Client: What is the target, and where does the binder sit on it?

Consultant: It is a ferredoxin, a small iron-sulfur electron carrier, from the Bacteroidota/Chlorobiota group. The binder, an antibody Fv, sits on an acidic surface of loops, with some helix and strand. All structures and binding effects here are inferred by computation, not observed.

Client: The target sequence is: MALMITEECINCGACEPECPNTAIYEGGKNWTLFGETYAPLHDSLYYIVPDKCTECVGFHEEPQCAAVCPVDCCVADPNFPETQEELLAKKDSLEADKK

The starting binder, numbered sequentially along each chain, is: VH: EVKLEESGGGLVQPGGSMKLSCAASGFTFSDRFMDWVRQSPEKGLEWVAEIKSKISNYATNYAESVKGRFTISRDDSRSVVYLQMNNLKPEDTGIYYCTGGKLEYWGQGTTLTVSS VL: DIVLTQSPASLAVSLGQRATISCRASESLFGSRVNMLNWFQQKAGQPPKFLIYAANDLKSGVPARFSGSGSGTDFSLIIHPVEEDDTAVYFCQQKRGETYTFGGGTKLEIK

This is the structural model for those sequences.
Amino acid sequence: MALMITEECINCGACEPECPNTAIYEGGKNWTLFGETYAPLHDSLYYIVPDKCTECVGFHEEPQCAAVCPVDCCVADPNFPETQEELLAKKDSLEADKK
Amino acid sequence: EVKLEESGGGLVQPGGSMKLSCAASGFTFSDRFMDWVRQSPEKGLEWVAEIKSKISNYATNYAESVKGRFTISRDDSRSVVYLQMNNLKPEDTGIYYCTGGKLEYWGQGTTLTVSS
Amino acid sequence: DIVLTQSPASLAVSLGQRATISCRASESLFGSRVNMLNWFQQKAGQPPKFLIYAANDLKSGVPARFSGSGSGTDFSLIIHPVEEDDTAVYFCQQKRGETYTFGGGTKLEIK
Repeated sequence: MALMITEECINCGACEPECPNTAIYEGGKNWTLFGETYAPLHDSLYYIVPDKCTECVGFHEEPQCAAVCPVDCCVADPNFPETQEELLAKKDSLEADKK
Repeated sequence: EVKLEESGGGLVQPGGSMKLSCAASGFTFSDRFMDWVRQSPEKGLEWVAEIKSKISNYATNYAESVKGRFTISRDDSRSVVYLQMNNLKPEDTGIYYCTGGKLEYWGQGTTLTVSS
Repeated sequence: DIVLTQSPASLAVSLGQRATISCRASESLFGSRVNMLNWFQQKAGQPPKFLIYAANDLKSGVPARFSGSGSGTDFSLIIHPVEEDDTAVYFCQQKRGETYTFGGGTKLEIK
């Protein structure tokens, strides 16, 4: 299940550098994947791109954004349920495309 | 409205056991880390234990002073967090607060007294 | 564990004046863009109440007369102007890594 950032976000930015897939963006900033640019998912708060979020599966024992968030606003996204196998496949896809 | 209500405190002899419960409502319990923090006049505020959410694999952490004696657990279907306390010592005496959301939400506390 | 040392242990301040409470950490609390230091207020007979996240971010509903400053190892909680309702014990708290620690507290009295 991908993670999401809730309305409790204080825009501190602590989570962004902790994401191994660069899935976290400042509000209002476009995001990119596979050489394409997409509109921001939120206008004013940091946000997590589901297509880039592996829940840190394959990198860490737990999601690093949830660990570092000072207000506990990085939570499971009920709209993006994913199995362990799906998350590992996503990780491989994201890594293969980097080259 | 967020509510955290602790129960299970009381008087216990040294070496005894006690289990605290904390019933939670008013927030999505399964999304939040939960903690126990205790307070005494002599030691002030002292963090005791943390249990993380399901997405973080329910990982637990303990203060060194309670490691091996205390066990934190949770039941997301009932929105309850527990603290099992074994081999209690007089130094464990204090007010035990249930907290959630990385110490954002606090209950009123339940008092544990460990004395012969 | 990271030790937090608060000073002074107690402080008496006149209404409308400035109160400054210090917290020093044994190691830097700066991580991942923010300082991992929080401030709490505890009034008599009540649980602690969260005031400030990440050194200087006020929790929603906290009056603007509260502010936080500092970075690395040296931090301050500032209350200006001080009001009668501010009588409490104030704690700094850190979570850098897996354990939480609290300062010893600073008692603020209004004289």

With that as the baseline, is heavy K52Y + heavy K102H an upgrade or a downgrade for binding?

Consultant: A large predicted downgrade, with no reliable pose. In the baseline, heavy K52 in CDR-H2 forms a salt bridge with target E62, and heavy K102 in CDR-H3 hydrogen-bonds to the backbone of target A66, A67 and C69. Both mutations give up a flexible, positive side chain for a ring, so either could be responsible.

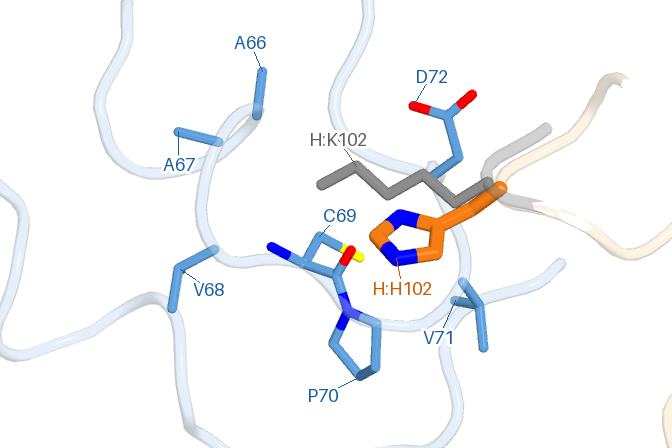
Heavy K102H laid onto the baseline pose near target A66, A67 and C69, with the old side chain gray, the new one orange and the target blue. The close-ups each come from a single predicted structure, whose polar contacts are dashed; some don't hold up in repeat predictions, and the text doesn't count them.

Client: After heavy R32S + light S32R + light Y53M, how well does it bind?

Consultant: Probably far less well, and no credible complex emerges. Baseline heavy R32 hydrogen-bonds to the backbone of target D72, light S32 hydrogen-bonds to target E18, and light Y53, a framework residue, rests on target I10 and V71. Serine may be too short for the first job and arginine too bulky for the second, but the effects are entangled.

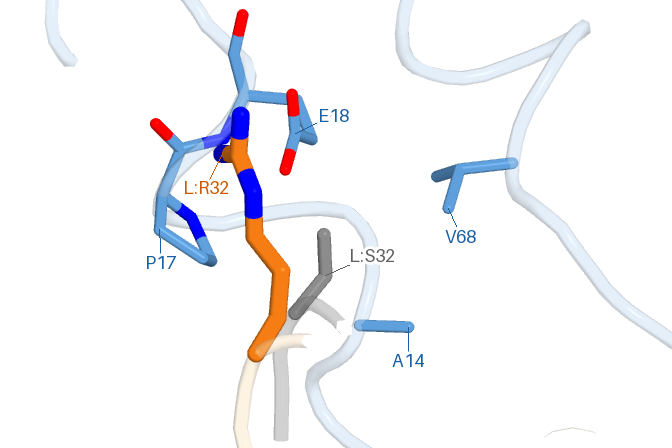
Light S32R overlaid on the baseline pose near target A14, P17 and E18.

Client: Is heavy G101D + light S32G + light Y53A bad news for binding?

Consultant: Yes, very bad news in the prediction, and the pose is uncertain. Heavy G101 in CDR-H3 grazes target D72, so aspartate there may bring like charges together. The light mutations also remove the hydroxyl that meets target E18 and the ring against target I10 and V71.

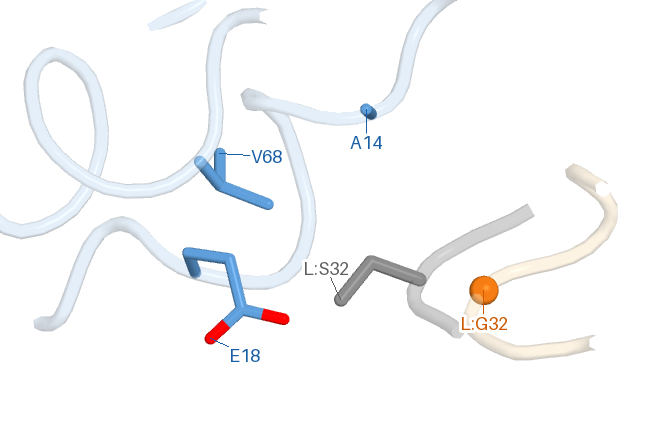
Light S32G overlaid on the baseline pose near target A14 and E18.

Client: Does heavy F33L + light V34S make the binder less effective?

Consultant: Yes, predicted to be much less effective, with no dependable pose. Baseline heavy F33 in CDR-H1 lies against target A66, and light V34 in CDR-L1 against target C12. Leucine lacks the broad ring, and serine is smaller and more polar than valine, so nonpolar packing may suffer at either spot.

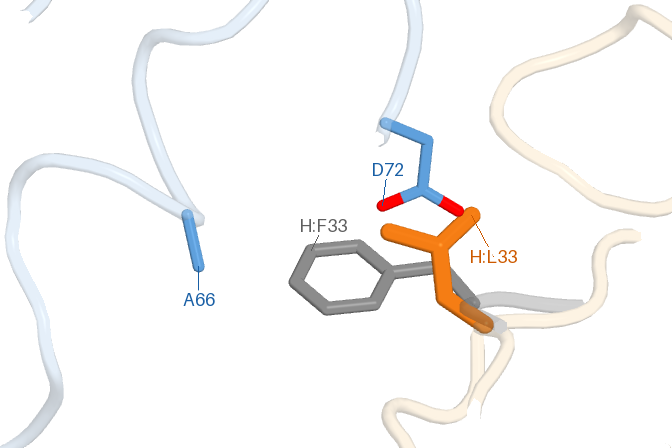
Heavy F33L near target A66 and D72, drawn on the baseline pose.

Client: Is the heavy S56K variant an upgrade or a downgrade?

Consultant: A large computed downgrade. Heavy S56 in CDR-H2 only brushes target E62, P63 and A66. Lysine might seem a good partner for glutamate, yet the variant has no convincing pose. Those faint contacts don't explain the loss, though a long side chain may simply lack room.

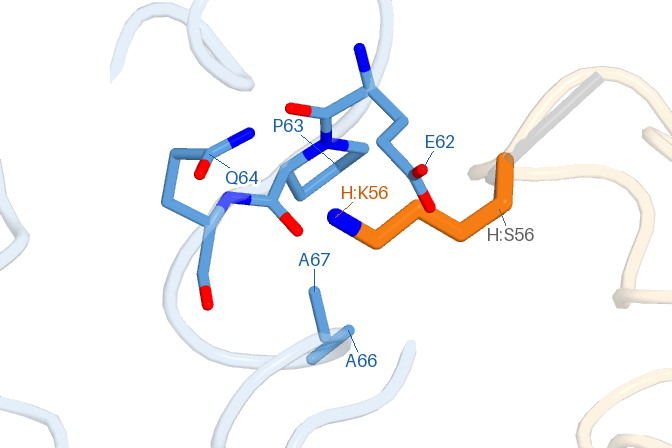
Heavy S56K overlaid on the baseline pose near target E62, P63 and A66.

Client: How well does it bind after heavy D31L + heavy N57H?

Consultant: Probably much less well, and its placement is unclear. Baseline heavy D31 in CDR-H1 touches target V75, while heavy N57 in CDR-H2 hydrogen-bonds to the backbone of target E61. Leucine looks compatible with valine, but histidine may not reproduce the amide's geometry. I can't separate their effects.

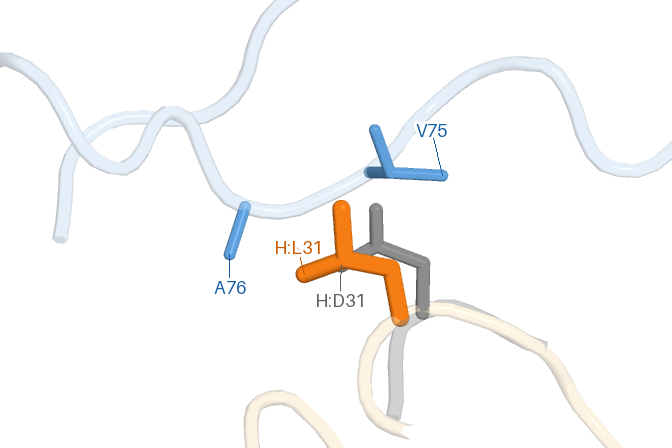
Heavy D31L beside target V75 and A76.

Client: Is heavy F33W + heavy G101A + light S32A bad news?

Consultant: No, it is predicted to be neither good nor bad, so the baseline stays. Heavy W33 packs against target A67 instead of A66 and loses the backbone hydrogen bond to target D72, which heavy A101 still only skims. Light A32 keeps target A14 but loses E18, and light R33 loses its hydrogen bond to target Y46. New contacts may compensate: heavy I55 meets target P63, and heavy S56 hydrogen-bonds to target E62.

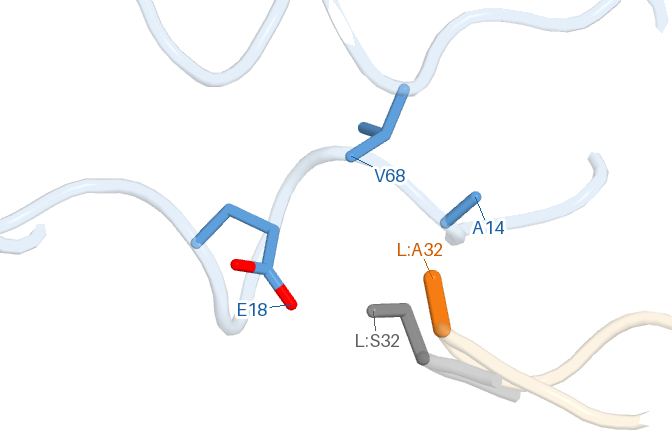
Light S32A beside target A14, E18 and V68.

Client: Does heavy S56R + light S32R + light D57E render it less effective?

Consultant: Yes, far less effective as modelled, with no trustworthy pose. Arginine replaces small serines near target E62 and E18, and glutamate lengthens light D57, the CDR-L2 residue against target I10. Given the heavy S56K result, crowding at heavy 56 is plausible, though not isolated here.

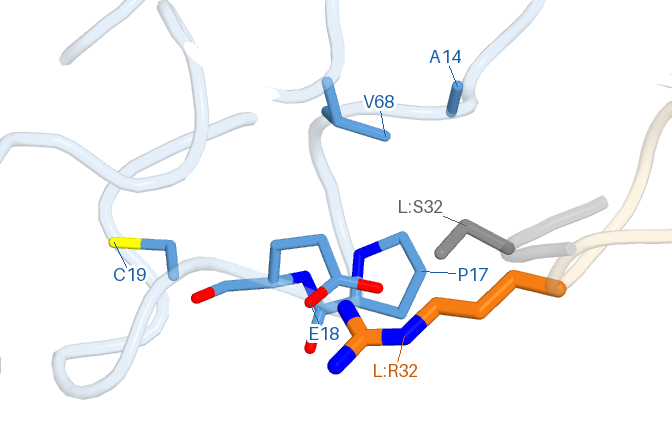
Light S32R overlaid on the baseline pose near target A14, P17, E18 and V68.

Client: Is heavy K52R + light Y53S an upgrade or a downgrade?

Consultant: A predicted upgrade, and it becomes the baseline. Heavy R52 keeps the salt bridge to target E62, now through a flat guanidinium group well suited to carboxylates. Light S53 scarcely reaches target I10 and V71, so the tyrosine's packing seems dispensable. Heavy F33 gains target A67 and heavy S56 settles against target E62, while light R33 loses its hydrogen bond to target Y46. Either mutation could supply the gain.

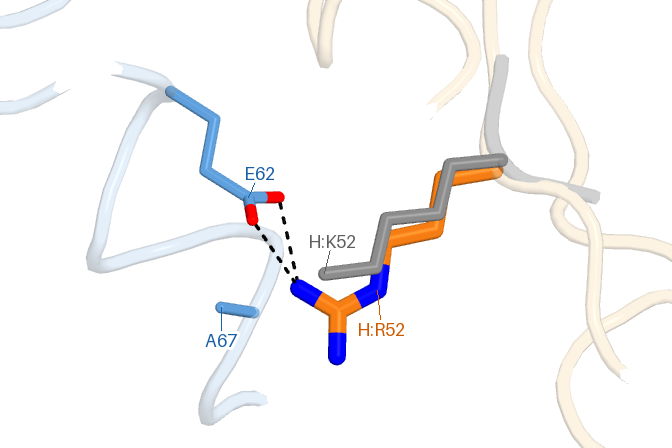
Heavy K52R beside target E62 and A67.

Client: After heavy G101R + light S53Y, how well does it bind?

Consultant: Probably far less well than the new baseline, and no pose is dependable. Heavy G101 and light S53 both lie close to target V71. Enlarging them together could crowd that area, although either mutation alone might be responsible.

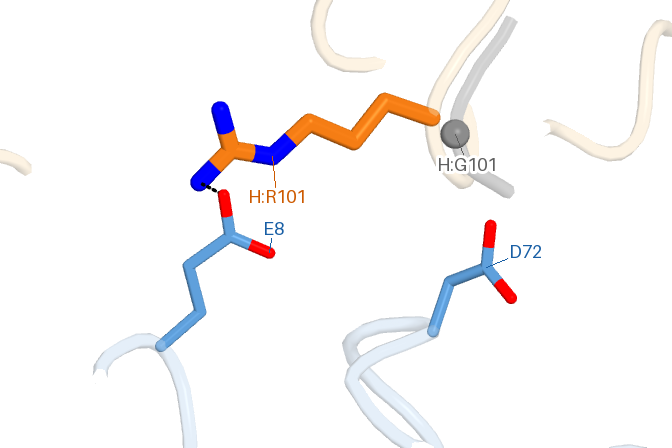
Heavy G101R near target E8 and D72.

Client: Is light R33G bad news for binding?

Consultant: Yes, the predicted loss is large, leaving no clear pose. Light R33 in CDR-L1 lies along target G13, E16 and P17 and forms a salt bridge with E16. Glycine removes both packing and charge and may loosen the loop. Since this is the only mutation, that arginine appears important.

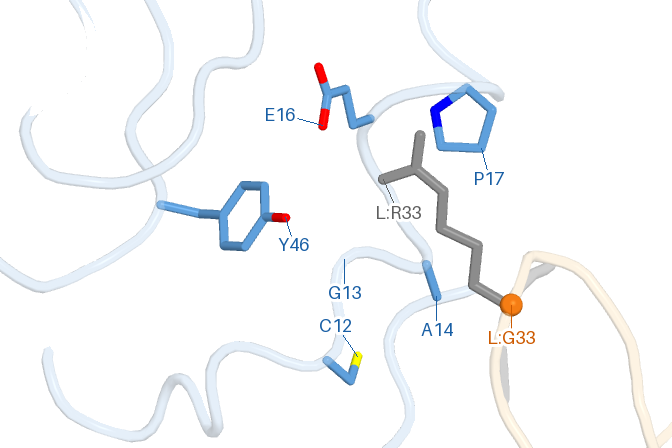
Light R33G near target G13, E16 and P17.

Client: Does heavy R52Q + light S32F make it less effective?

Consultant: Yes, it is expected to be much less effective, and the complex is poorly defined. Neutral glutamine cannot keep the salt bridge from heavy R52 to target E62. Phenylalanine cannot make the hydrogen bond from light S32 to target E18, but neither could the alanine tolerated earlier, so bulk is the likelier concern there. Either mutation may be the cause.

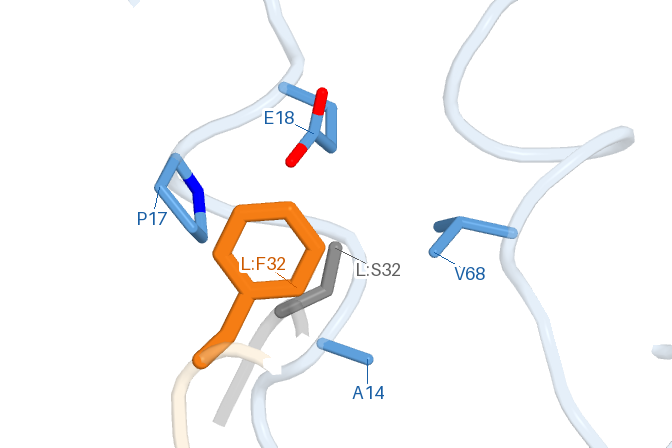
Light S32F near target A14, P17 and E18, drawn on the baseline pose.

Client: Is heavy G101R + light G31S + light V34I an upgrade or a downgrade?

Consultant: A computed upgrade, and all of it carries forward. Where glycine hardly touched, heavy R101 forms a salt bridge with target E8, packs against D72 and hydrogen-bonds to the V71 backbone. Light I34 keeps the valine's contacts with target C12 and A14, and its extra carbon extends the packing to P70. Light 31 has no steady contact before or after, and heavy S56 slips off target E62.

Client: Why does heavy G101R fare differently this time?

Consultant: Its company differs. Earlier it came with tyrosine at light 53, whereas here serine remains and CDR-L1 changes. I infer that the arginine depends on its surroundings, and I can't give it sole credit.

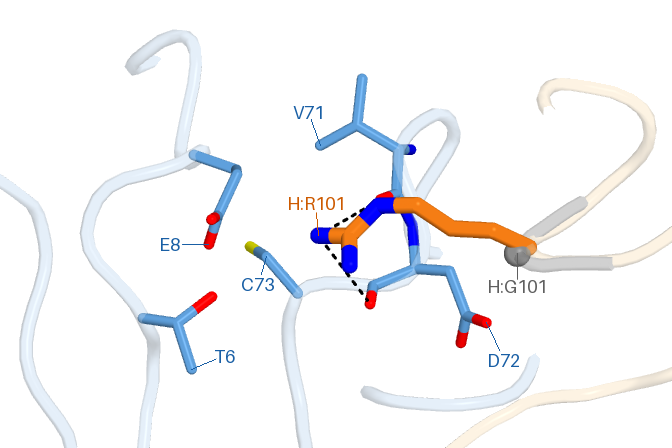
Heavy G101R beside target E8, V71 and D72.

Client: How well does it bind after heavy R101N?

Consultant: Probably far less well, with no reliable pose. Asparagine lacks the reach and charge for the salt bridge to target E8, which supports a real role for heavy R101. Earlier designs manage with glycine or alanine, though, so asparagine may also fit badly in its own right.

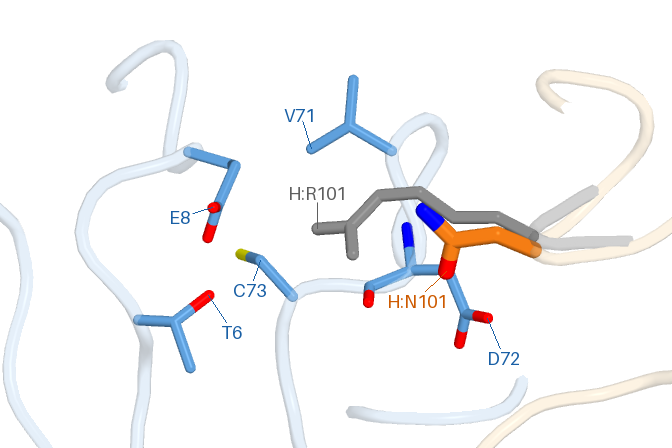
Heavy R101N overlaid on the baseline pose near target E8, V71 and D72.

Client: Is heavy D31N + light I34L bad news?

Consultant: Yes, very bad news by prediction, and the binder's position is uncertain. Heavy D31N removes a charge beside target V75. Light I34L moves the branch point of the side chain that fits against target C12, A14 and P70. Shape may matter there, since valine and isoleucine both branch next to the backbone, but these contacts don't reveal which mutation hurts.

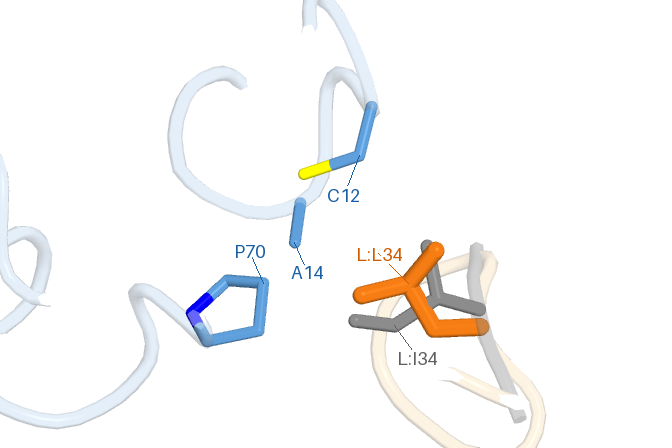
Light I34L beside target C12, A14 and P70.

Client: Does heavy K102R render the binder less effective?

Consultant: Yes, far less effective in the prediction, without a credible pose. Heavy K102 hydrogen-bonds to the backbone of target A66, A67 and C69 and leans on D72. Arginine keeps the charge, so I infer that geometry matters: lysine's compact ammonium tip can nest among carbonyls where a broad, flat group may not.

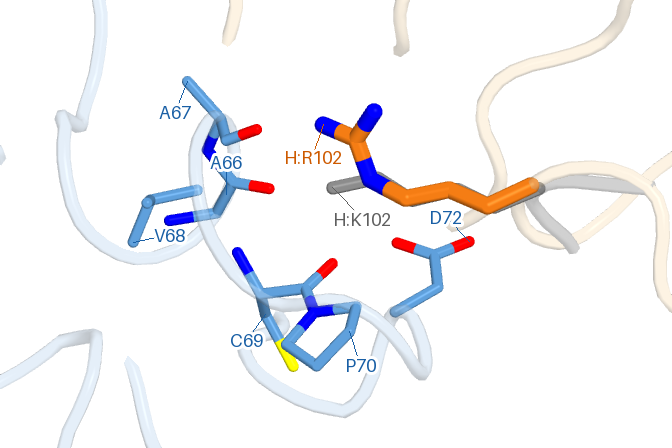
Heavy K102R overlaid on the baseline pose near target A66, A67, C69 and D72.

Client: Is the heavy A59I variant an upgrade or a downgrade?

Consultant: A predicted upgrade, and it is kept. Heavy A59 in CDR-H2 just grazes target E62, whereas isoleucine packs against both E61 and E62, plausibly along the nonpolar stems of those glutamates. Heavy S56 also packs against and hydrogen-bonds to target E62, while heavy F33 loses its backbone hydrogen bond to target D72.

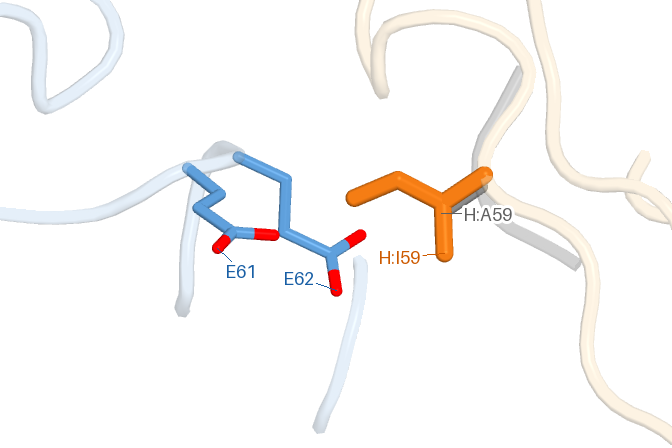
Heavy A59I beside target E61 and E62.

Client: Which design is best overall?

Consultant: That last variant, which combines heavy K52R + heavy G101R + heavy A59I with light Y53S + light G31S + light V34I. It is predicted to bind far better than the start, with moderate confidence in the interface.

Its sequence is: VH: EVKLEESGGGLVQPGGSMKLSCAASGFTFSDRFMDWVRQSPEKGLEWVAEIRSKISNYITNYAESVKGRFTISRDDSRSVVYLQMNNLKPEDTGIYYCTGRKLEYWGQGTTLTVSS VL: DIVLTQSPASLAVSLGQRATISCRASESLFSSRINMLNWFQQKAGQPPKFLISAANDLKSGVPARFSGSGSGTDFSLIIHPVEEDDTAVYFCQQKRGETYTFGGGTKLEIK

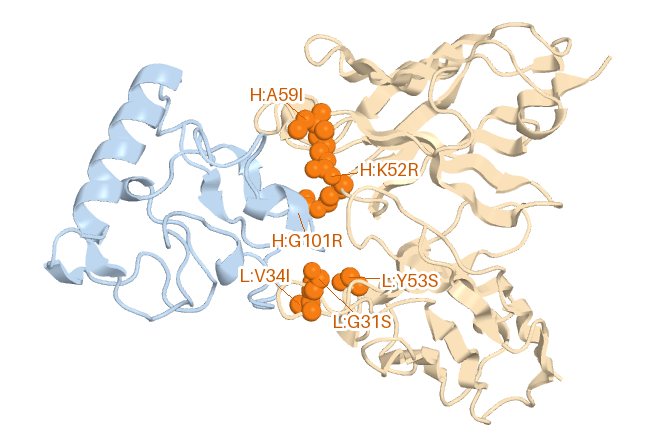
The whole final complex, with the target pale blue, the binder pale orange and side chains that differ from the start as orange spheres.

Client: So what does this target want from a binder?

Consultant: The predictions favor well-placed positive charges: arginines at heavy 52 for target E62, heavy 101 for target E8, heavy 32 for target D72 and light 33 for target E16. At heavy 102, they favor lysine against the backbone of target A66, A67 and C69.

Around these they favor close packing: an aromatic ring at heavy 33 by target A66 and A67, and isoleucines at heavy 59 against target E61 and E62 and at light 34 against target C12, A14 and P70. Heavy I55 on target L3, E55 and A76 is retained but never varied.

They favor small residues at heavy 56, light 32 and, alongside heavy R101, light 53, though the light positions only change in combinations. The clearest things to avoid are lysine at heavy 56, arginine at heavy 102, asparagine at heavy 101 and glycine at light 33. Even on this acidic surface, a positive charge seems to help only where its shape fits.